Client: The target is a YdhG-like domain-containing protein: MTVVDDYISEFPEQTQSIMQQMRTIIHQEAPGVKEKISYGMPTFFTNGNLVHFAGYKKHIGFYPAPSAISQFEDQLKEYKYAKGSVQFPLNQPIPYDLIRKMVQFRVKESDL

The starting binder is a nanobody: EVQLVESGGGLVQAGGSLRLSCVASGITIRNGYLAWYRQPPGNERDWVATILRSKTFYADSVKGRFTVSRDNAKNTLYLQMNSLEPEDTATYYCWDGDRDIWGQGTLVTVSS

The two are predicted to dock like this:
Amino acid sequence: MTVVDDYISEFPEQTQSIMQQMRTIIHQEAPGVKEKISYGMPTFFTNGNLVHFAGYKKHIGFYPAPSAISQFEDQLKEYKYAKGSVQFPLNQPIPYDLIRKMVQFRVKESDL
Amino acid sequence: EVQLVESGGGLVQAGGSLRLSCVASGITIRNGYLAWYRQPPGNERDWVATILRSKTFYADSVKGRFTVSRDNAKNTLYLQMNSLEPEDTATYYCWDGDRDIWGQGTLVTVSS
């Protein structure tokens, strides 16, 4: 059991399923990425932090860094987003393909 | 009305200890998602520690020195801070992650 497993286990089943799918996507796109809790949330890192996600009552927070938010802004218009974060509501389909593309971008940017 | 009220801040010498309290009203903290953050003078708010239902998580800078806990009977979140360093000087905030509610903060000053 990892510290990220401990974090995920404290959420409702729907949220756990979404977070495990996002975690799978991150590992697929960033082979060898490591996990920790930083900023109070699951953090995926190599030499530096790559992406984070967090569970909330009504949404998932995704933190792909400001560069990815800027790069994908046109595709984020339907979501609440800020400089380095975007919210994906739990009552709507989670855009796994978009998440994958943002992770791929961060991997390229980080020379992983 | 939901409120979080921090207390226990003050002036302490390096190496000393303080216990911060965050009293919740209008909600129960049982099975809650609660955290401590701090804002050093002139800097942004930093994550310190989280109690997520039954699990606790700590920033690397405070691991082994700080302990987060809660008392369900008193509806109070605690932060026990030991081996304080001048770099721990900050206003400490309590946060409810389920409702995105912040307390007003309590100032901790660690003198060298």

Where do they meet?

Consultant: In the binder's CDR2, L52 rests against target Y7, E10 and F11, while R53, S54 and K55 gather around E10. Binder F57 covers target V3, D6, Y7 and I37. Framework W47 lies along target I37 to G40, and Y33 in CDR1 and W95 in CDR3 meet target Y56. Numbering runs sequentially along each chain, without an antibody scheme. All structures and binding changes here are computed, not measured.

Client: How does L52->I alter the interaction?

Consultant: It is predicted to be greatly diminished. Leucine fits against target Y7, E10 and F11, but isoleucine yields no reliable bound structure. Both are hydrophobic, so shape probably matters here. The parent sequence, our best so far, stays.

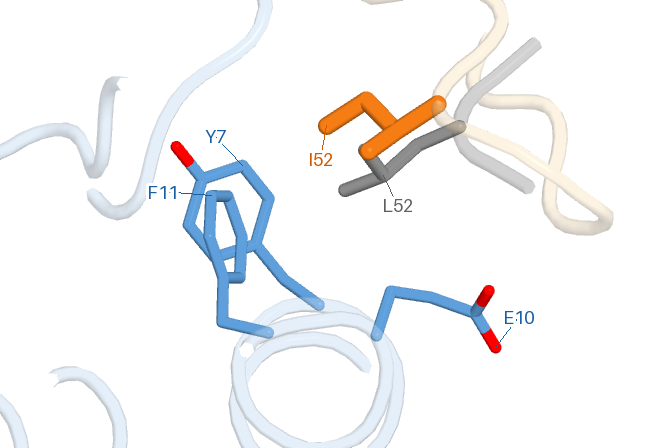
L52->I beside target Y7, E10 and F11, with the old side chain gray, the new one orange and target residues blue. These views use one predicted model apiece and draw its polar contacts as dashes; the text counts only contacts that most of the models share.

Client: Would you expect S54->R to loosen the binder's hold?

Consultant: No, the predicted hold is about the same, so S54 stays. Serine's side-chain hydrogen bond to target E10 goes, but the bond from the binder's backbone survives and may be the one that matters.

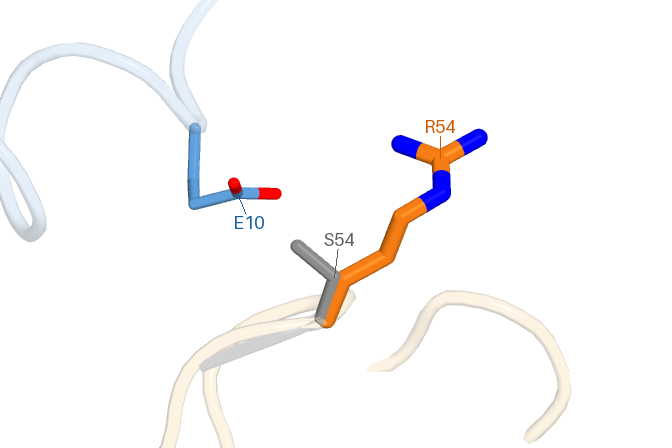
S54->R beside target E10.

Client: Does L52->G + R53->A + G97->P hurt binding?

Consultant: Yes, predicted binding suffers badly, and the edits are dropped. No convincing complex forms. Trimming L52 and R53 removes side chains facing the target around E10, while proline constrains CDR3 near target Y56. Any of these could be responsible.

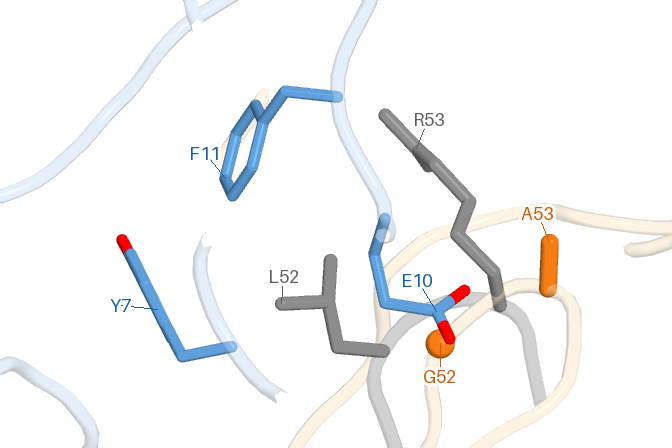
L52->G + R53->A near target Y7, E10 and F11.

Client: What does F57->L do to the interaction?

Consultant: It enhances the modelled interaction and joins the parent sequence. Leucine leaves target V3, D6 and Y7, keeps I37 and reaches G40. Binder Y33 gains a hydrogen bond to the target's G40 backbone, and R53's backbone gains one to target E10. These may outweigh some lost packing by binder W47 and L52.

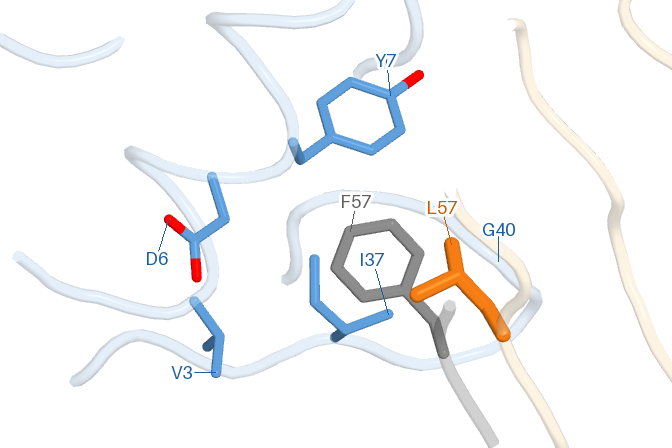
F57->L among target V3, D6, Y7, I37 and G40.

Client: Would R53->W loosen the hold?

Consultant: Yes, it is expected to loosen sharply, so R53 stays. Arginine hydrogen-bonds with target E10, whereas the tryptophan variant has no dependable placement. A rigid ring may not fit where a flexible polar chain does.

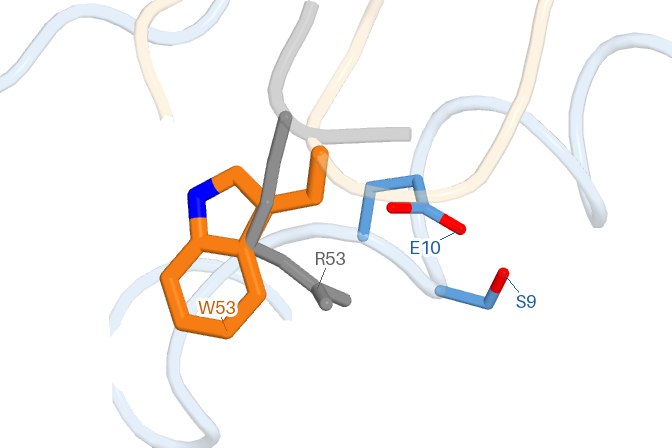
R53->W beside target S9 and E10.

Client: Does Y33->Q hurt binding?

Consultant: No, it is predicted to help, and it enters the parent sequence. Tyrosine touches target Y7, F11 and Y56 and bonds to the G40 backbone. Glutamine keeps Y56 and bonds to the G55 backbone instead. Its slimmer amide plausibly suits that strand better.

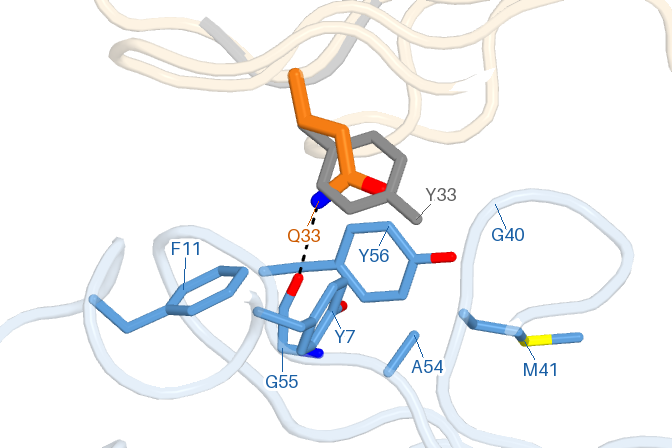
Y33->Q with target Y7, F11, G40, G55 and Y56.

Client: How does S54->Y + K55->T + L57->V alter the interaction?

Consultant: The computed interaction is much diminished, and the parent sequence stands. These CDR2 positions normally contact target D6, E10, I37 and G40, but the variant cannot be placed with confidence. This round cannot single out a cause.

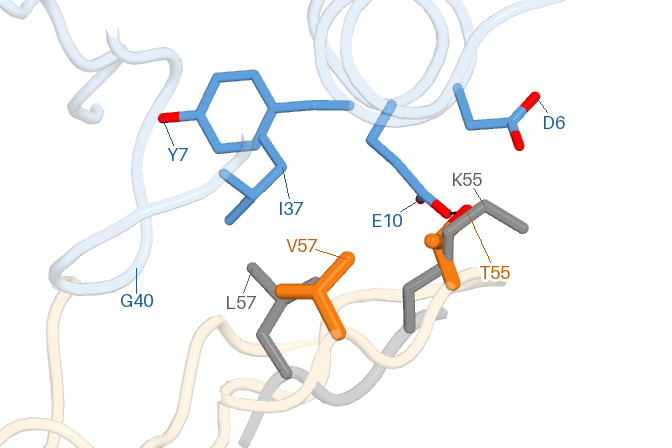
K55->T + L57->V near target D6, E10, I37 and G40.

Client: With Q33 now present, would R53->W loosen the hold?

Consultant: Yes, the predicted loss is again large, and R53 remains. Arginine's bonding with target E10 gives way to no credible complex, so tryptophan seems unsuitable with either residue at binder position 33.

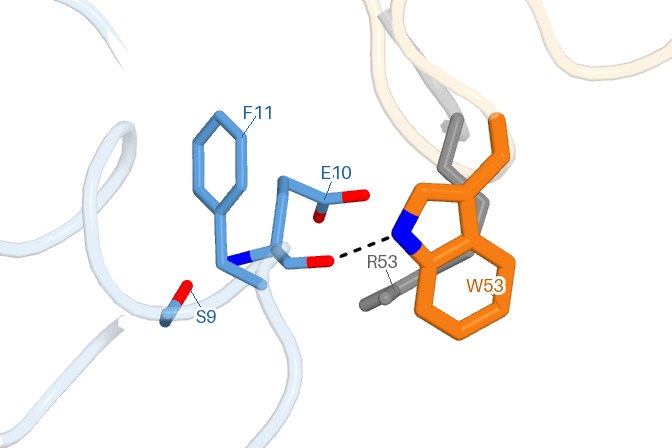
R53->W beside target S9, E10 and F11.

Client: Does G97->H hurt binding?

Consultant: Yes, it hurts predicted binding and is set aside. Glycine only grazes target Y56 and H59. Histidine takes up target Y56 and the G55 backbone, but binder Q33 loses both and W95 loses Y56. The new contacts apparently displace better ones.

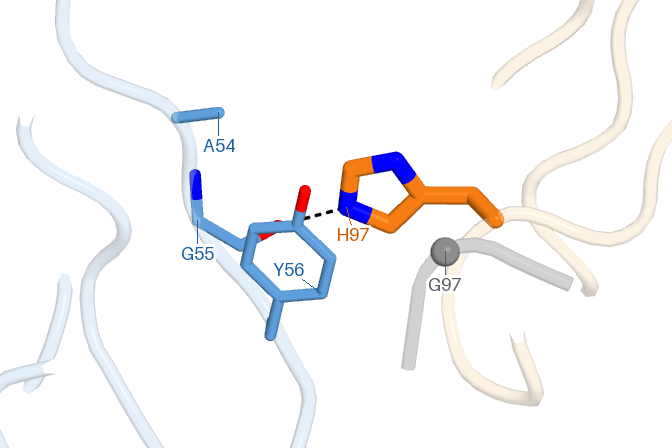
G97->H beside target A54, G55 and Y56.

Client: What does G32->A do to the interaction?

Consultant: It leaves the modelled interaction essentially unaltered and is not kept. Neither residue at this CDR1 position makes lasting contact with the target.

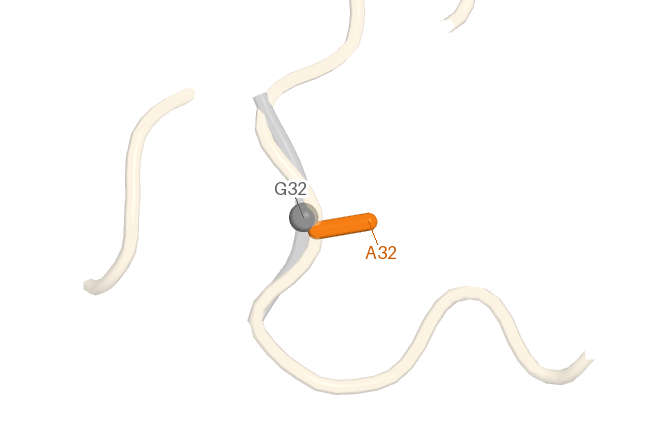
G32->A, with no target residue close enough to draw.

Client: Would you expect G97->Y to loosen the hold?

Consultant: Yes, the predicted hold loosens, so G97 stays. Tyrosine leans on target Y56, which binder Q33 and W95 both lose, and R53 loses its bond to the target's E10 backbone. As with histidine, a ring here seems to crowd its neighbours.

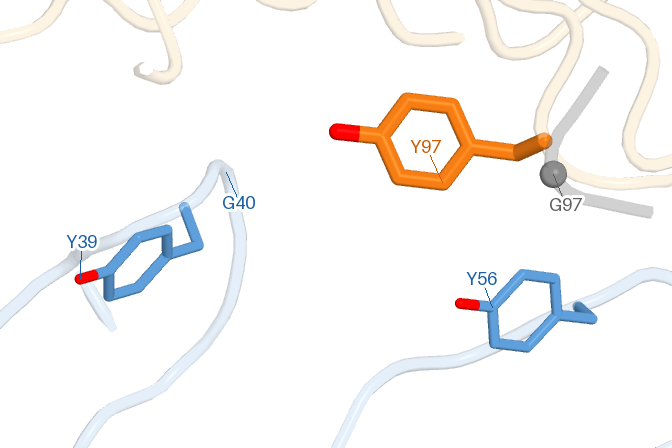
G97->Y near target Y39, G40 and Y56.

Client: Does L52->P + R53->Q + L57->P hurt binding?

Consultant: Yes, severely in the prediction, and none is kept. CDR2's contacts with target Y7, E10, I37 and G40 give way to an uncertain placement. Prolines may distort its backbone, though losing the arginine could also contribute.

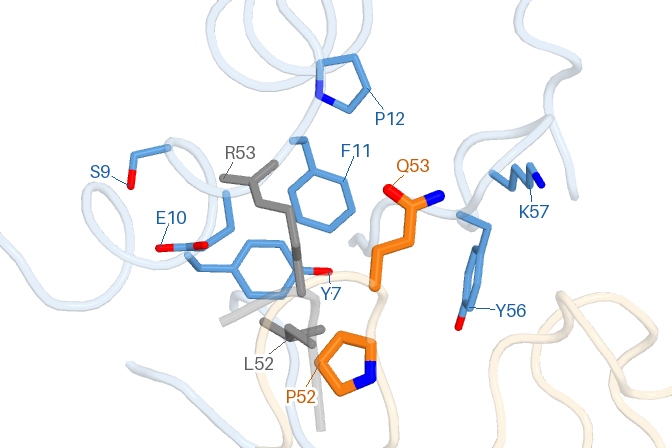
L52->P + R53->Q near target Y7, S9, E10 and F11.

Client: How does Q33->I + T50->L + R53->H alter the interaction?

Consultant: It is predicted to be far weaker, so the parent sequence stays. No trustworthy complex emerges. Isoleucine cannot reproduce glutamine's bond to target G55, histidine may disturb the bonding at target E10, and leucine adds bulk where CDR2's T50 skims target G40. Their effects cannot be separated.

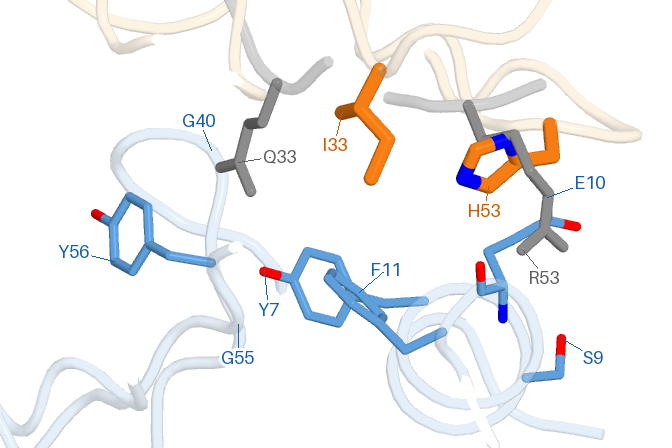
Q33->I + R53->H with target S9, E10, G55 and Y56.

Client: Would G32->A + L57->F + R99->N loosen the hold?

Consultant: No, the modelled hold tightens, and all three join the parent sequence. The restored F57 covers target V3, Y7 and I37, leaving G40. Binder L52 regains target F11, and R53 trades its bond to E10's backbone for a salt bridge with that residue. Binder positions 32 and 99 make no steady contact before or after. Phenylalanine may suit a binder carrying Q33, but no edit is isolated here.

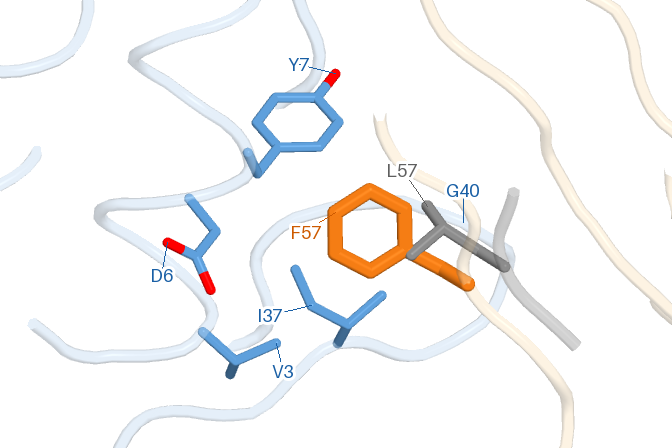
L57->F among target V3, D6, Y7, I37 and G40.

Client: Does Q33->Y hurt binding in this setting?

Consultant: Yes, predicted binding falls steeply, and Q33 stays. Tyrosine keeps target Y56 but loses the G55 backbone bond. Binder R53 and K55 also lose their backbone bonds to target E10, and R53's salt bridge breaks, suggesting that position 33 influences how CDR2 sits.

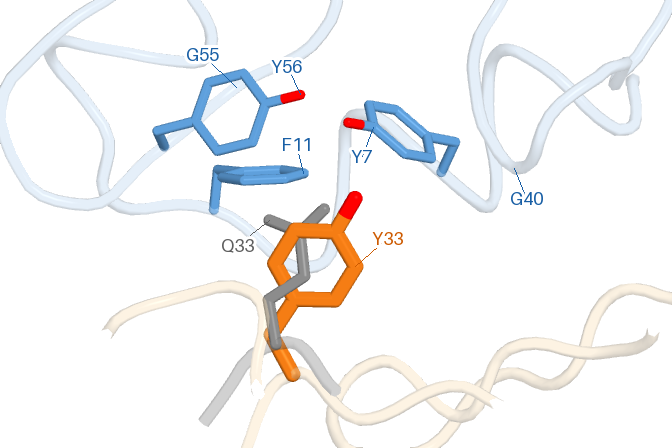
Q33->Y with target Y7, F11, G40, G55 and Y56.

Client: What does Q33->Y + N99->R + D100->N do to the interaction?

Consultant: It greatly diminishes the computed interaction and is discarded. Tyrosine bonds to the target backbone at G40 instead of G55. In CDR3, R99 brings positive charge near target K57, while position 100 stays out of contact. Repulsion may contribute, but Q33->Y alone already gives a large predicted loss.

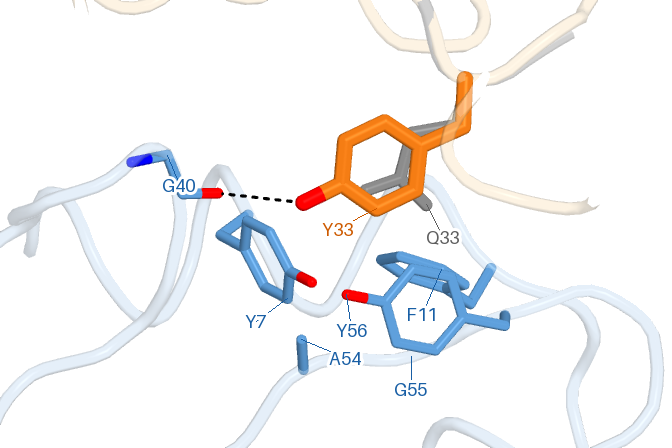
Q33->Y near target G40, A54, G55 and Y56.

Client: Would Q33->L + T50->H + R53->H loosen the hold?

Consultant: Yes, it is expected to loosen drastically, leaving the parent sequence in place. The variant finds no reliable seat. Losing glutamine's bond to target G55 or arginine's salt bridge to target E10 could explain it, as could a ring beside target G40.

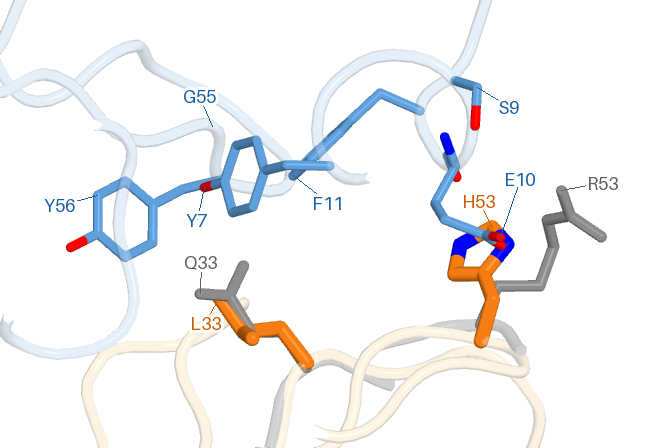
Q33->L + R53->H with target S9, E10, G55 and Y56.

Client: Does T50->I + S54->E + W95->L hurt binding?

Consultant: No, it helps predicted binding, and all three are kept. Isoleucine settles against target G40, which threonine only brushes, and binder W47 regains target I37. E54 keeps the backbone bond to target E10 but loses serine's side-chain bond and puts like charges together. L95 gives up target Y56. Better packing may outweigh those costs, though the contacts do not clearly explain the gain.

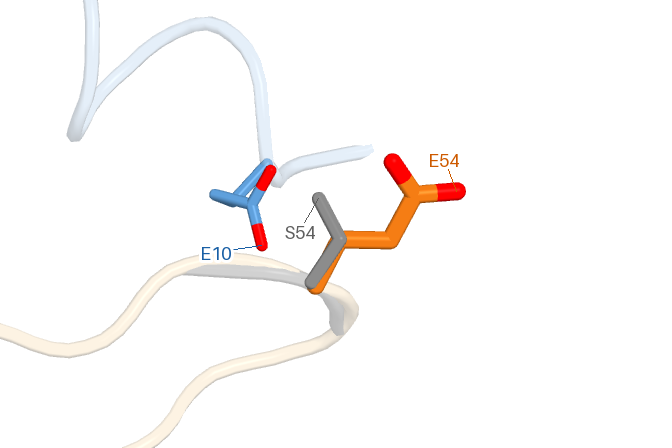
S54->E beside target E10.

Client: Which design is best overall?

Consultant: It carries G32->A + Y33->Q + T50->I + S54->E + W95->L + R99->N, with a confidently modelled interface and far better predicted binding than the start: EVQLVESGGGLVQAGGSLRLSCVASGITIRNAQLAWYRQPPGNERDWVAIILREKTFYADSVKGRFTVSRDNAKNTLYLQMNSLEPEDTATYYCLDGDNDIWGQGTLVTVSS

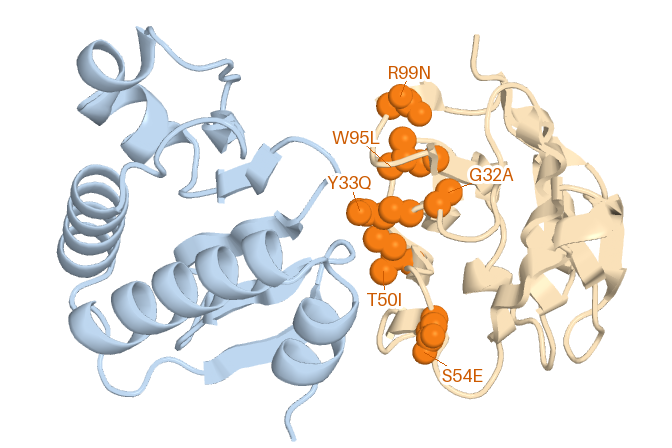
The final complex, with the target pale blue, the binder pale orange and side chains that differ from the start as orange spheres.

Client: What does this target want from a binder?

Consultant: The predictions favor hydrophobic packing bordered by backbone hydrogen bonds. Binder L52 fits target Y7, E10 and F11, W47 spans target I37 to G40, and I50 meets G40. Position 57 covers target I37 with phenylalanine or leucine, the preference apparently depending on the other edits.

On the polar side, they favor glutamine at binder position 33, reaching target Y56 and the G55 backbone. The backbone of binder residues 53 to 55 holds target E10, and position 54 tolerates varied side chains. In the final model, binder R53 also bonds to the target's S9 backbone, K55 forms a salt bridge with target D6, and D98 bonds to the target's K57 backbone.

They disfavor isoleucine at binder position 52, tryptophan at 53, tyrosine at 33, and rings at 97 that compete for target Y56. Every variant replacing L52 or R53 fares far worse, often alongside other edits, so the predictions favor keeping both.